Scientist: The target is the small subunit of exodeoxyribonuclease 7, from the Bacteroidota/Chlorobiota group. The site is a mostly helical surface, with hydrophobic side chains bordered by charged ones.

The target sequence is MAKRRSSKKGTFEESYTKLEEIVQNLENESESISISDLIENYKEGLMLLKICRTKLKEAELQITKIKNDDE

Our starting design, a 93-residue minibinder with two helices, is SKKLSKEEIEELIEEAEIFLQIAGLLVKVQKILIKIAKNMLKQIKEDDEEDDDDEEVEEILEEILEELEANMKELKKSIKKAKEKLKELKKRR

In silico complex, binder last:
């Protein structure tokens, strides 16, 4: 597996920045948003939701796996 | 062994707190999208309309709304679980 996956923490901050952009756009144009824009924001929200759930699951695994003595 | 070091516990606490902040923003996004979808749906239903496309739009909005509400429920459950785990970590400091 190549180690060119650098920006792991960058992906997290990208998600946070993207969420802030989505919130700002929705708050500023909530009454004028088109259905196409709604669908796009919904799809981006789903992607960010998956990232958030994956990170939470990884943290939970670390706690639960006091690592049953396996490395 | 079966124990985490104090420094590992502190790192998990910090990560959990950051994730809870992001999850809170995501809850806000989902709430706004739900509100917008409901508002669009209400307007379509109250306008006795001649547009044939309104029926397709209504169906799409209802599907999106259903998924948003389901995702909101699961996200809130995950947040509650993470808050409970965070409490346990703080007790072990």
């Amino acid at each position: 597996m190549a180690k060119r996956r650098s920006s792991k923490k960058g992906t997290f901050e990208e998600s946070y920045t993207k969420l802030e952009e989505i919130v700002q756009n929705l708050e500023n144009e909530s009454e004028s948003i088109s259905i196409s824009d709604l669908i796009e924001n919904y799809k981006e929200g789903l992607m960010l939701l998956k990232i958030c759930r994956t990170k939470l699951k990884e943290a939970e695994l670390q706690i639960t796996k006091i690592k049953n003595d396996d490395e | 062994s079966k124990k985490l070091s104090k420094e590992e516990i502190e790192e998990l606490i910090e990560e959990a707190e950051i994730f809870l902040q992001i999850a809170g923003l995501l809850v806000k996004v989902q709430k706004i999208l739900i509100k917008i979808a409901k508002n669009m749906l209400k307007q379509i239903k109250e306008d006795d309309e001649e547009d044939d496309d309104d029926e397709e739009v209504e169906e799409i909005l209802e599907e999106i709304l259903e998924e948003l509400e389901a995702n909101m429920k699961e996200l809130k459950k995950s947040i509650k679980k993470a808050k409970e785990k965070l409490k346990e970590l703080k007790k072990r400091r």

Colleague: All the structures and binding effects here come from computation, not measurement. Each round mutates the reference, meaning the best binder so far.

Scientist: What does p.Leu4Gln/p.Leu26Met do to the starting design?

Colleague: It is predicted to bind more weakly, so we keep the start. Binder Leu26, in the first helix, rests against target Leu19 and Leu49, while loop residue Leu4 only grazes target Gln62. The mutant cannot be placed reliably, so its contacts offer no explanation.

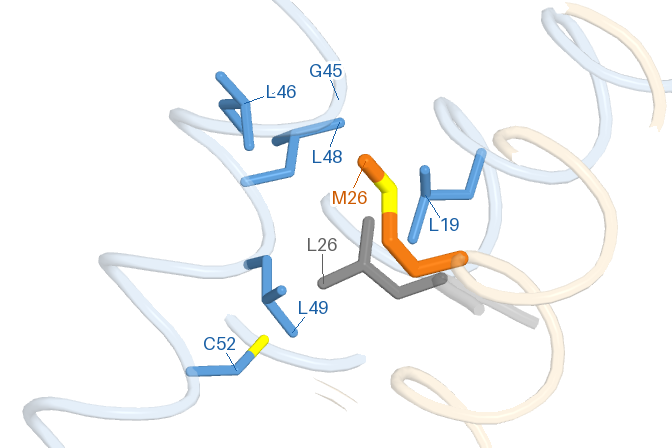
The p.Leu26Met site near target Leu19 and Leu49, with the old side chain gray, the new one orange and target residues blue. The close-ups each come from a single predicted structure, whose polar contacts are dashed; the description keeps to bonds found in a majority of the models.

Scientist: And p.Ile18Glu/p.Asn39Arg/p.Ser78Asp?

Colleague: This one is predicted to bind more tightly and becomes the reference. Glu18 keeps isoleucine's contact with target Phe12. Arg39, unlike asparagine, reaches the target, touching Glu31 and hydrogen bonding to the Ser30 backbone. In the second helix, Asp78 forms a salt bridge with target Arg53. The new polar pairings plausibly help, though their contributions can't be separated.

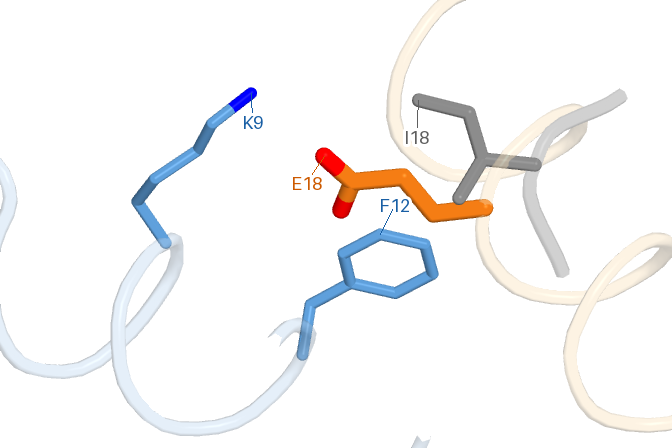
The p.Ile18Glu site with target Lys9 and Phe12.

Scientist: What about p.Arg39Tyr/p.Leu68Phe?

Colleague: The pair is predicted to bind more weakly and is dropped. Tyr39 loses arginine's hold on target Ser30 and Glu31, and Phe68 loses leucine's contact with target Tyr42. The binder's salt bridges to target Lys8 also go. Neither ring finds a steady partner.

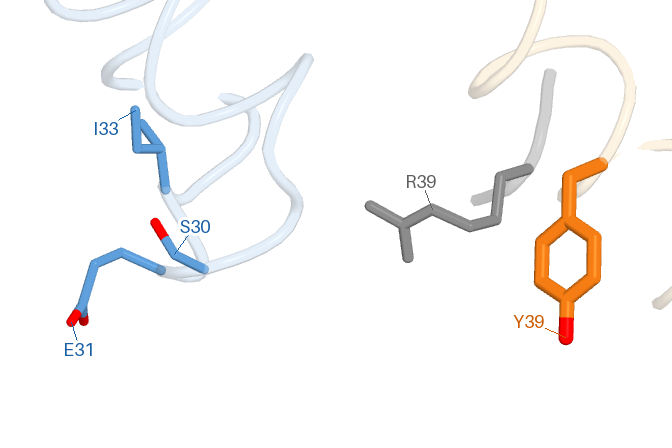
The p.Arg39Tyr site with target Ser30, Glu31 and Ile33.

Scientist: How does p.Leu25Phe/p.Ala82Gly fare?

Colleague: It is predicted to bind more weakly, so the reference stands. Phe25 adds target Glu20 to leucine's partners, Tyr16 and Leu19, but nearby binder Gln21 loses target Phe12. Gly82 gives up a faint contact with target Leu56. The ring may disturb its neighbours, or glycine may loosen the second helix.

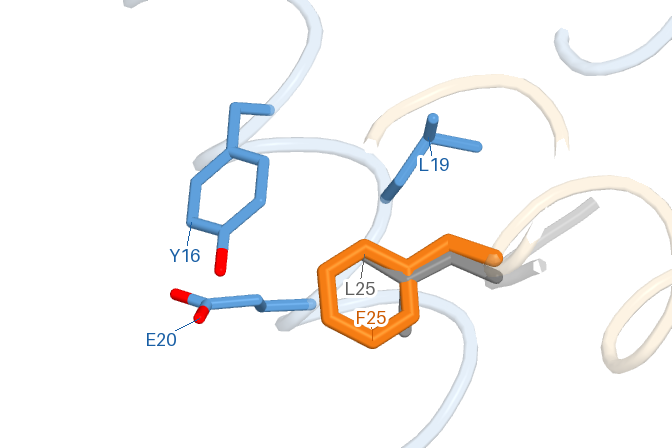
The p.Leu25Phe site with target Tyr16, Leu19 and Glu20.

Scientist: Take p.Ile22Val/p.Leu26Phe.

Colleague: That design is predicted to bind more tightly, and both mutations carry forward. Val22 retains target Phe12, Leu19 and Cys52 and picks up Leu49. Phe26 stays against target Gly45 and Leu49 but trades Leu19 and Leu48 for Tyr42 and Leu46. Glycine leaves room on a helix surface that could suit a ring, and the smaller valine may help accommodate it.

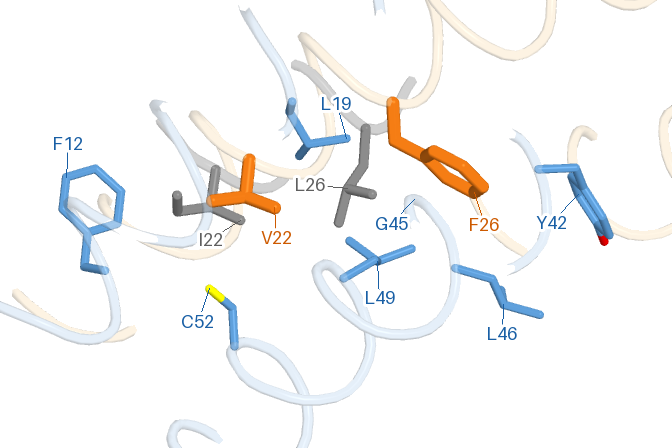
The p.Ile22Val/p.Leu26Phe sites with target Phe12, Leu19, Tyr42, Gly45 and Leu49.

Scientist: What comes of p.Leu25Ile/p.Ile36Leu?

Colleague: It is predicted to bind far more weakly and is discarded. Ile25 still meets target Tyr16, Leu19 and Glu20, and Leu36 still meets target Ser30, Ile33 and Leu38. Some distant contacts with target Lys55 and Ile63 disappear. Altered branching may spoil the fit, but the contacts hardly explain so large a change.

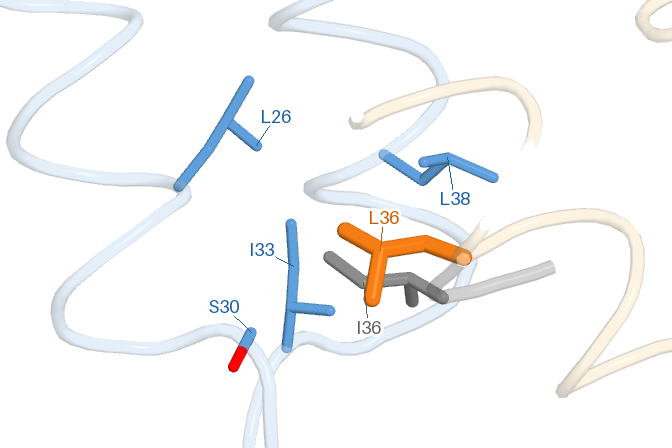
The p.Ile36Leu site with target Leu26, Ser30, Ile33 and Leu38.

Scientist: And p.Gln21Ser/p.Ile36Val?

Colleague: We keep the reference, since this is predicted to bind more weakly. Ser21 retains target Tyr16 but loses Phe12, while Val36 keeps isoleucine's partners. Both side chains shrink, so looser packing is possible, with neither singled out.

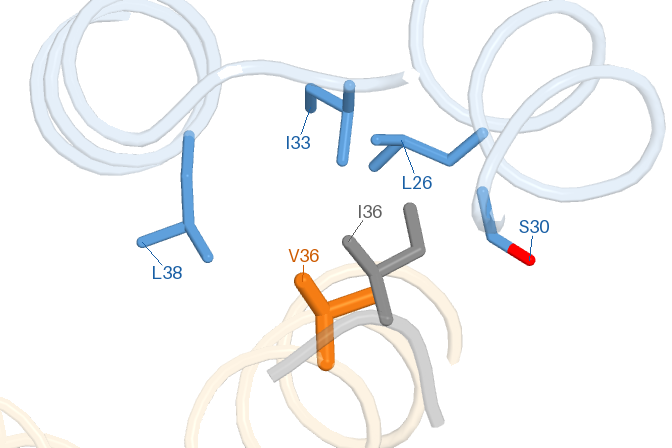
The p.Ile36Val site with target Leu26, Ser30, Ile33 and Leu38.

Scientist: What happens with p.Phe19Ala/p.Glu67Asn/p.Leu68Met?

Colleague: Predicted binding is about the same, and the reference stays. Binder Phe19 spans target Leu49, Cys52, Arg53 and Leu56, whereas alanine touches only Lys55. Asn67 and Met68 remain against target Tyr42, with Asn67 adding a hydrogen bond. The binder shifts and makes new contacts, which may offset losing the ring.

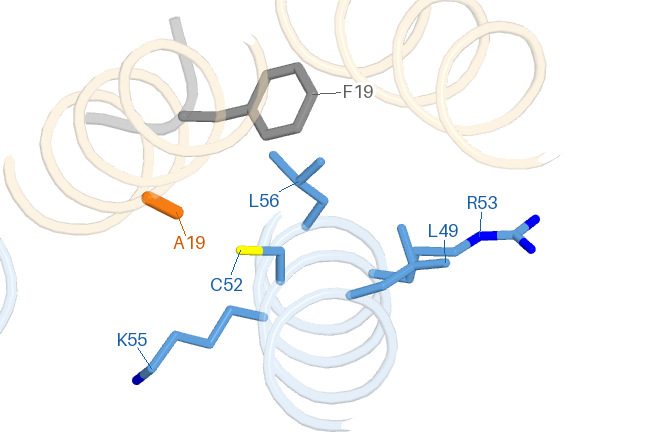
The p.Phe19Ala site with target Leu49, Cys52, Arg53, Lys55 and Leu56.

Scientist: How about p.Leu25Val/p.Ile64Phe?

Colleague: This pair is predicted to bind more tightly, giving a new reference. Val25 preserves leucine's contacts with target Tyr16, Leu19 and Glu20. In the second helix, Phe64 keeps target Leu38 and Ile39 and extends to Tyr42, while binder Met40 gains target Leu38. Fuller coverage of that hydrophobic patch is a reasonable explanation, though valine may contribute.

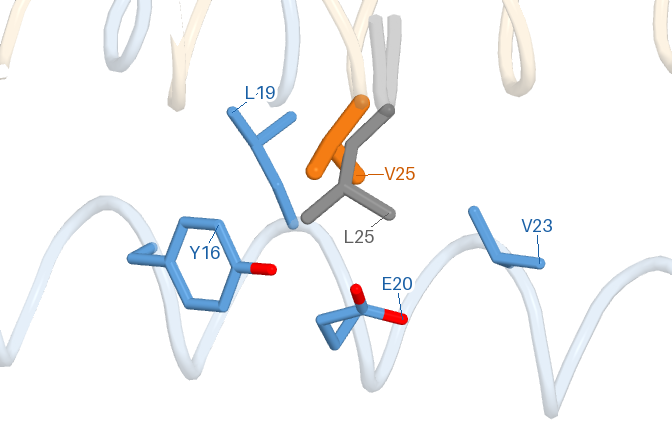
The p.Leu25Val site with target Tyr16, Leu19, Glu20 and Val23.

Scientist: What does p.Lys2Asn/p.Gln21Ile/p.Ile32Leu give?

Colleague: It is predicted to bind about as tightly and isn't adopted. Asn2 loses lysine's contact with target Asp70. Ile21 touches target Phe12 and Tyr16, as glutamine does. Leu32 adds target Val23 to Leu26 and Glu27, while binder Val22 loses target Tyr16.

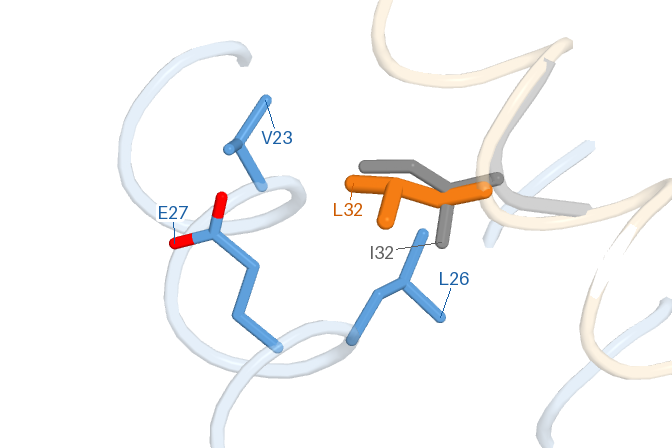
The p.Ile32Leu site with target Val23, Leu26 and Glu27.

Scientist: And p.Lys2Asn/p.Lys3His/p.Lys6Gln?

Colleague: Predicted binding hardly moves, so the reference holds. Asn2 lets go of target Asp70, His3 just brushes target Lys67, and position 6 has no steady partner either way. These lysines near the binder's N-terminus seem dispensable.

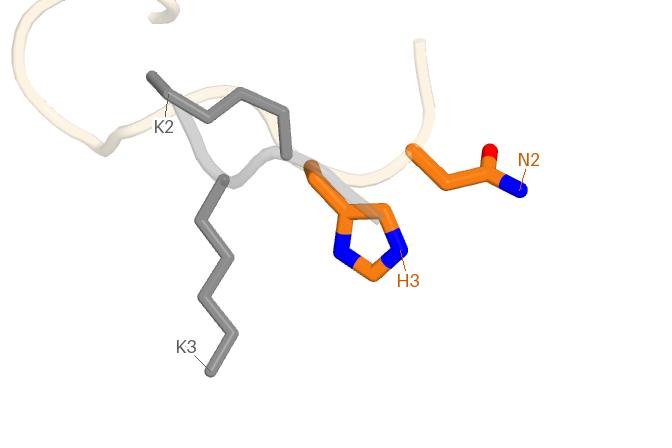
The p.Lys2Asn/p.Lys3His sites, with the old binder overlaid on the new pose and no target residue near enough to draw.

Scientist: What of p.Ser1Asp/p.Arg39Gln?

Colleague: That is predicted to bind more weakly and is set aside. Position 1 has no steady contact before or after. Binder Arg39 by now forms a salt bridge with target Glu31, which neutral glutamine cannot. That loss may matter, but an effect of Asp1 isn't excluded.

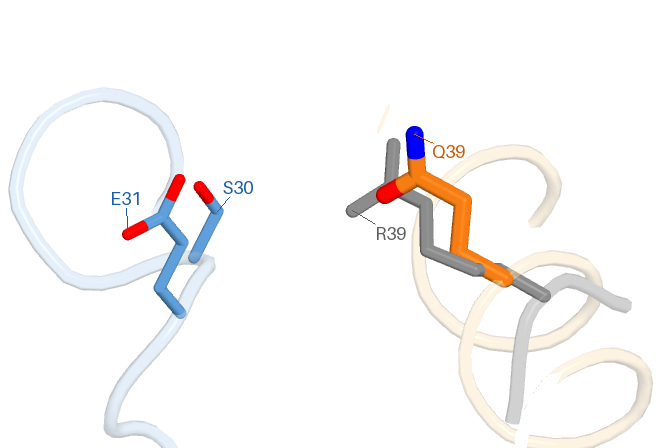
The p.Arg39Gln site with target Ser30 and Glu31.

Scientist: How does p.Glu18Pro/p.Gln21Asn/p.Glu67Pro turn out?

Colleague: It is predicted to bind much like the reference, which we keep. Pro18 retains target Phe12 but loses glutamate's salt bridge to target Lys55. Asn21 keeps target Tyr16 but loses Phe12, and Pro67 abandons target Tyr42, hydrogen bond included. Proline also tends to disrupt helices, so this tolerance is unexplained.

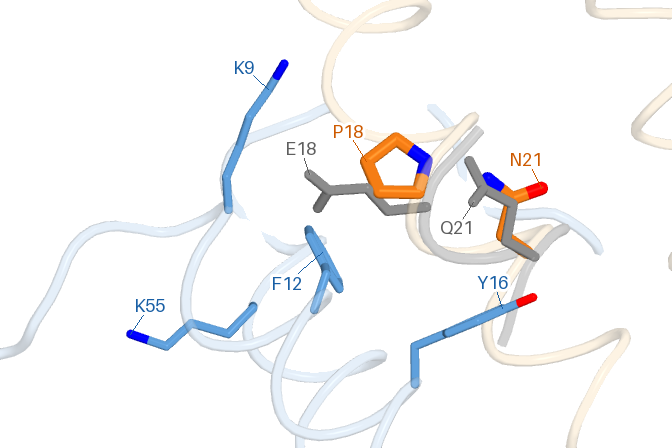
The p.Glu18Pro/p.Gln21Asn sites with target Lys9, Phe12, Tyr16 and Lys55.

Scientist: Consider p.Ser1Asn/p.Glu18Tyr/p.Asp78Lys.

Colleague: It is predicted to bind far more weakly and is not kept. The binder adopts a different pose. Tyr18 leaves target Phe12 and Lys55 for Ala59, Lys78 pairs with target Glu60 instead of Arg53, and Asn1 remains unengaged. Placing a positive charge opposite Arg53 could help push the binder out of register.

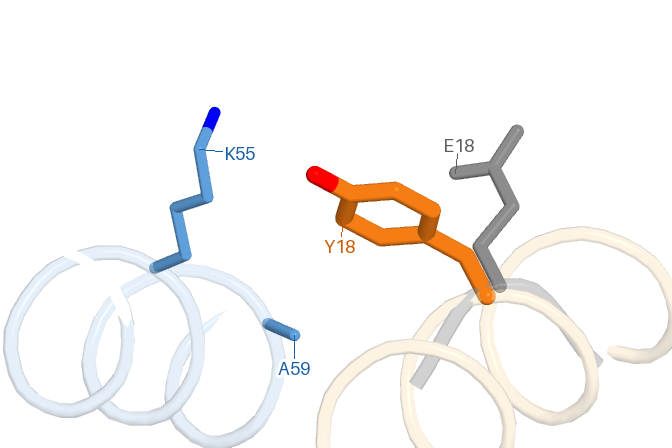
The p.Glu18Tyr site with target Lys55 and Ala59, the old binder overlaid on the new pose.

Scientist: What about p.Lys2Asn/p.Asn71Ser?

Colleague: Predicted binding is essentially unchanged, as is the reference. Asn2 only skims target Asp70. Binder Asn71 has faint contacts with target Tyr42 and Leu46, whereas serine hydrogen bonds to Tyr42. An extra hydrogen bond needn't pay off, perhaps because it replaces one to water.

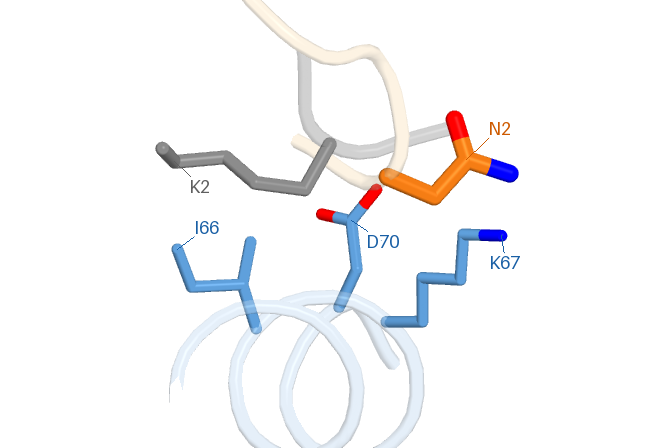
The p.Lys2Asn site with target Ile66, Lys67 and Asp70.

Scientist: And p.Phe19Tyr/p.Arg39Tyr?

Colleague: The pair is predicted to bind far more weakly, so it is dropped. Tyr19 keeps target Leu56 but loses Leu49, Cys52 and Arg53, and Tyr39 forfeits the bridge to target Glu31. The added hydroxyl at 19 may fit poorly in that largely nonpolar spot, though both mutations could contribute.

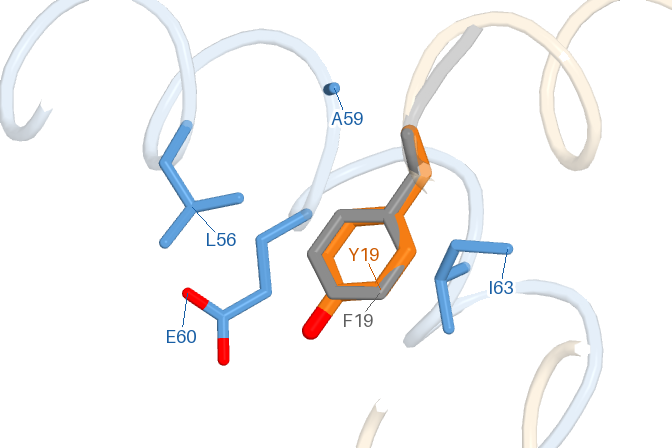
The p.Phe19Tyr site with target Leu56, Ala59, Glu60 and Ile63, the old binder overlaid on the new pose.

Scientist: What does p.Ile32Leu/p.Lys81Leu do?

Colleague: It is predicted to bind about equally well and isn't carried forward. Leu32 again adds target Val23 while binder Val22 loses target Tyr16, perhaps an even trade. Neither lysine nor leucine at 81 steadily touches the target.

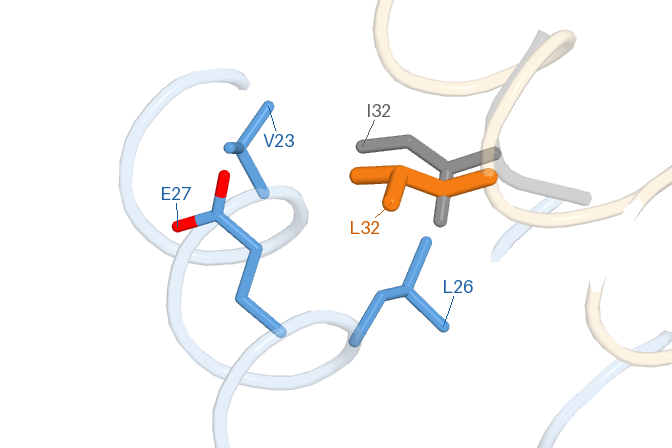
The p.Ile32Leu site beside target Val23, Leu26 and Glu27.

Scientist: And p.Glu15Lys/p.Arg39Gln/p.Val57Leu?

Colleague: Predicted binding stays about level, and the reference remains. Lys15 keeps target Leu56 but loses glutamate's bridges to target Lys8 and Lys55. Gln39 loses target Glu31, and Leu57 touches target Ile35 as valine does. No new contact clearly compensates, which cautions against calling those bridges essential.

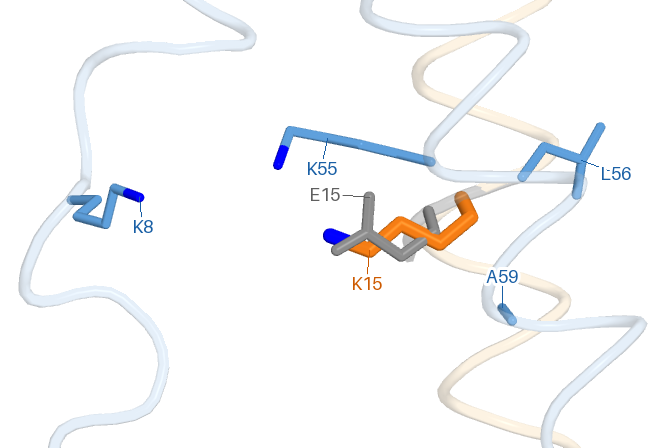
The p.Glu15Lys site with target Lys8, Lys55, Leu56 and Ala59.

Scientist: Which design comes out best overall?

Colleague: The one carrying p.Ile18Glu/p.Ile22Val/p.Leu25Val/p.Leu26Phe/p.Asn39Arg/p.Ile64Phe/p.Ser78Asp. It is predicted to bind far more tightly than the start, with a confidently modelled interface.

Its sequence is SKKLSKEEIEELIEEAEEFLQVAGVFVKVQKILIKIAKRMLKQIKEDDEEDDDDEEVEEILEEFLEELEANMKELKKDIKKAKEKLKELKKRR

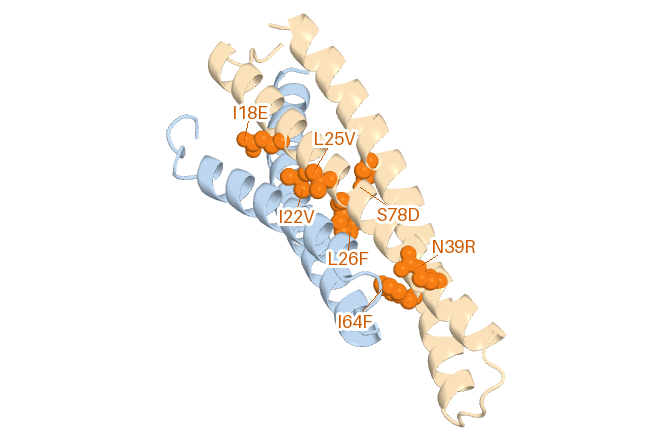
The final complex, target pale blue and binder pale orange, with side chains that differ from the start as orange spheres.

Scientist: So what does this target want from a binder?

Colleague: The predictions favor a well-fitted hydrophobic face. On the binder, that means compact valines at 22 and 25 against target Tyr16 and Leu19, phenylalanine at 26 over target Gly45, and another at 64 against target Leu38, Ile39 and Tyr42. Binder Phe19 covers target Cys52 and Leu56, and isoleucine is the safest choice at 36, beside target Leu38.

Around that face they favor complementary charges, with binder Asp78 facing target Arg53, binder Arg39 facing target Glu31, and binder Glu18 facing target Lys55, although the latter two can be lost without a predicted penalty in some combinations.

They argue against tyrosine at binder positions 18, 19 or 39, lysine at 78, phenylalanine or isoleucine at 25, and leucine or valine at 36. Each appears only alongside other mutations, so these warnings apply most firmly to the combinations tried.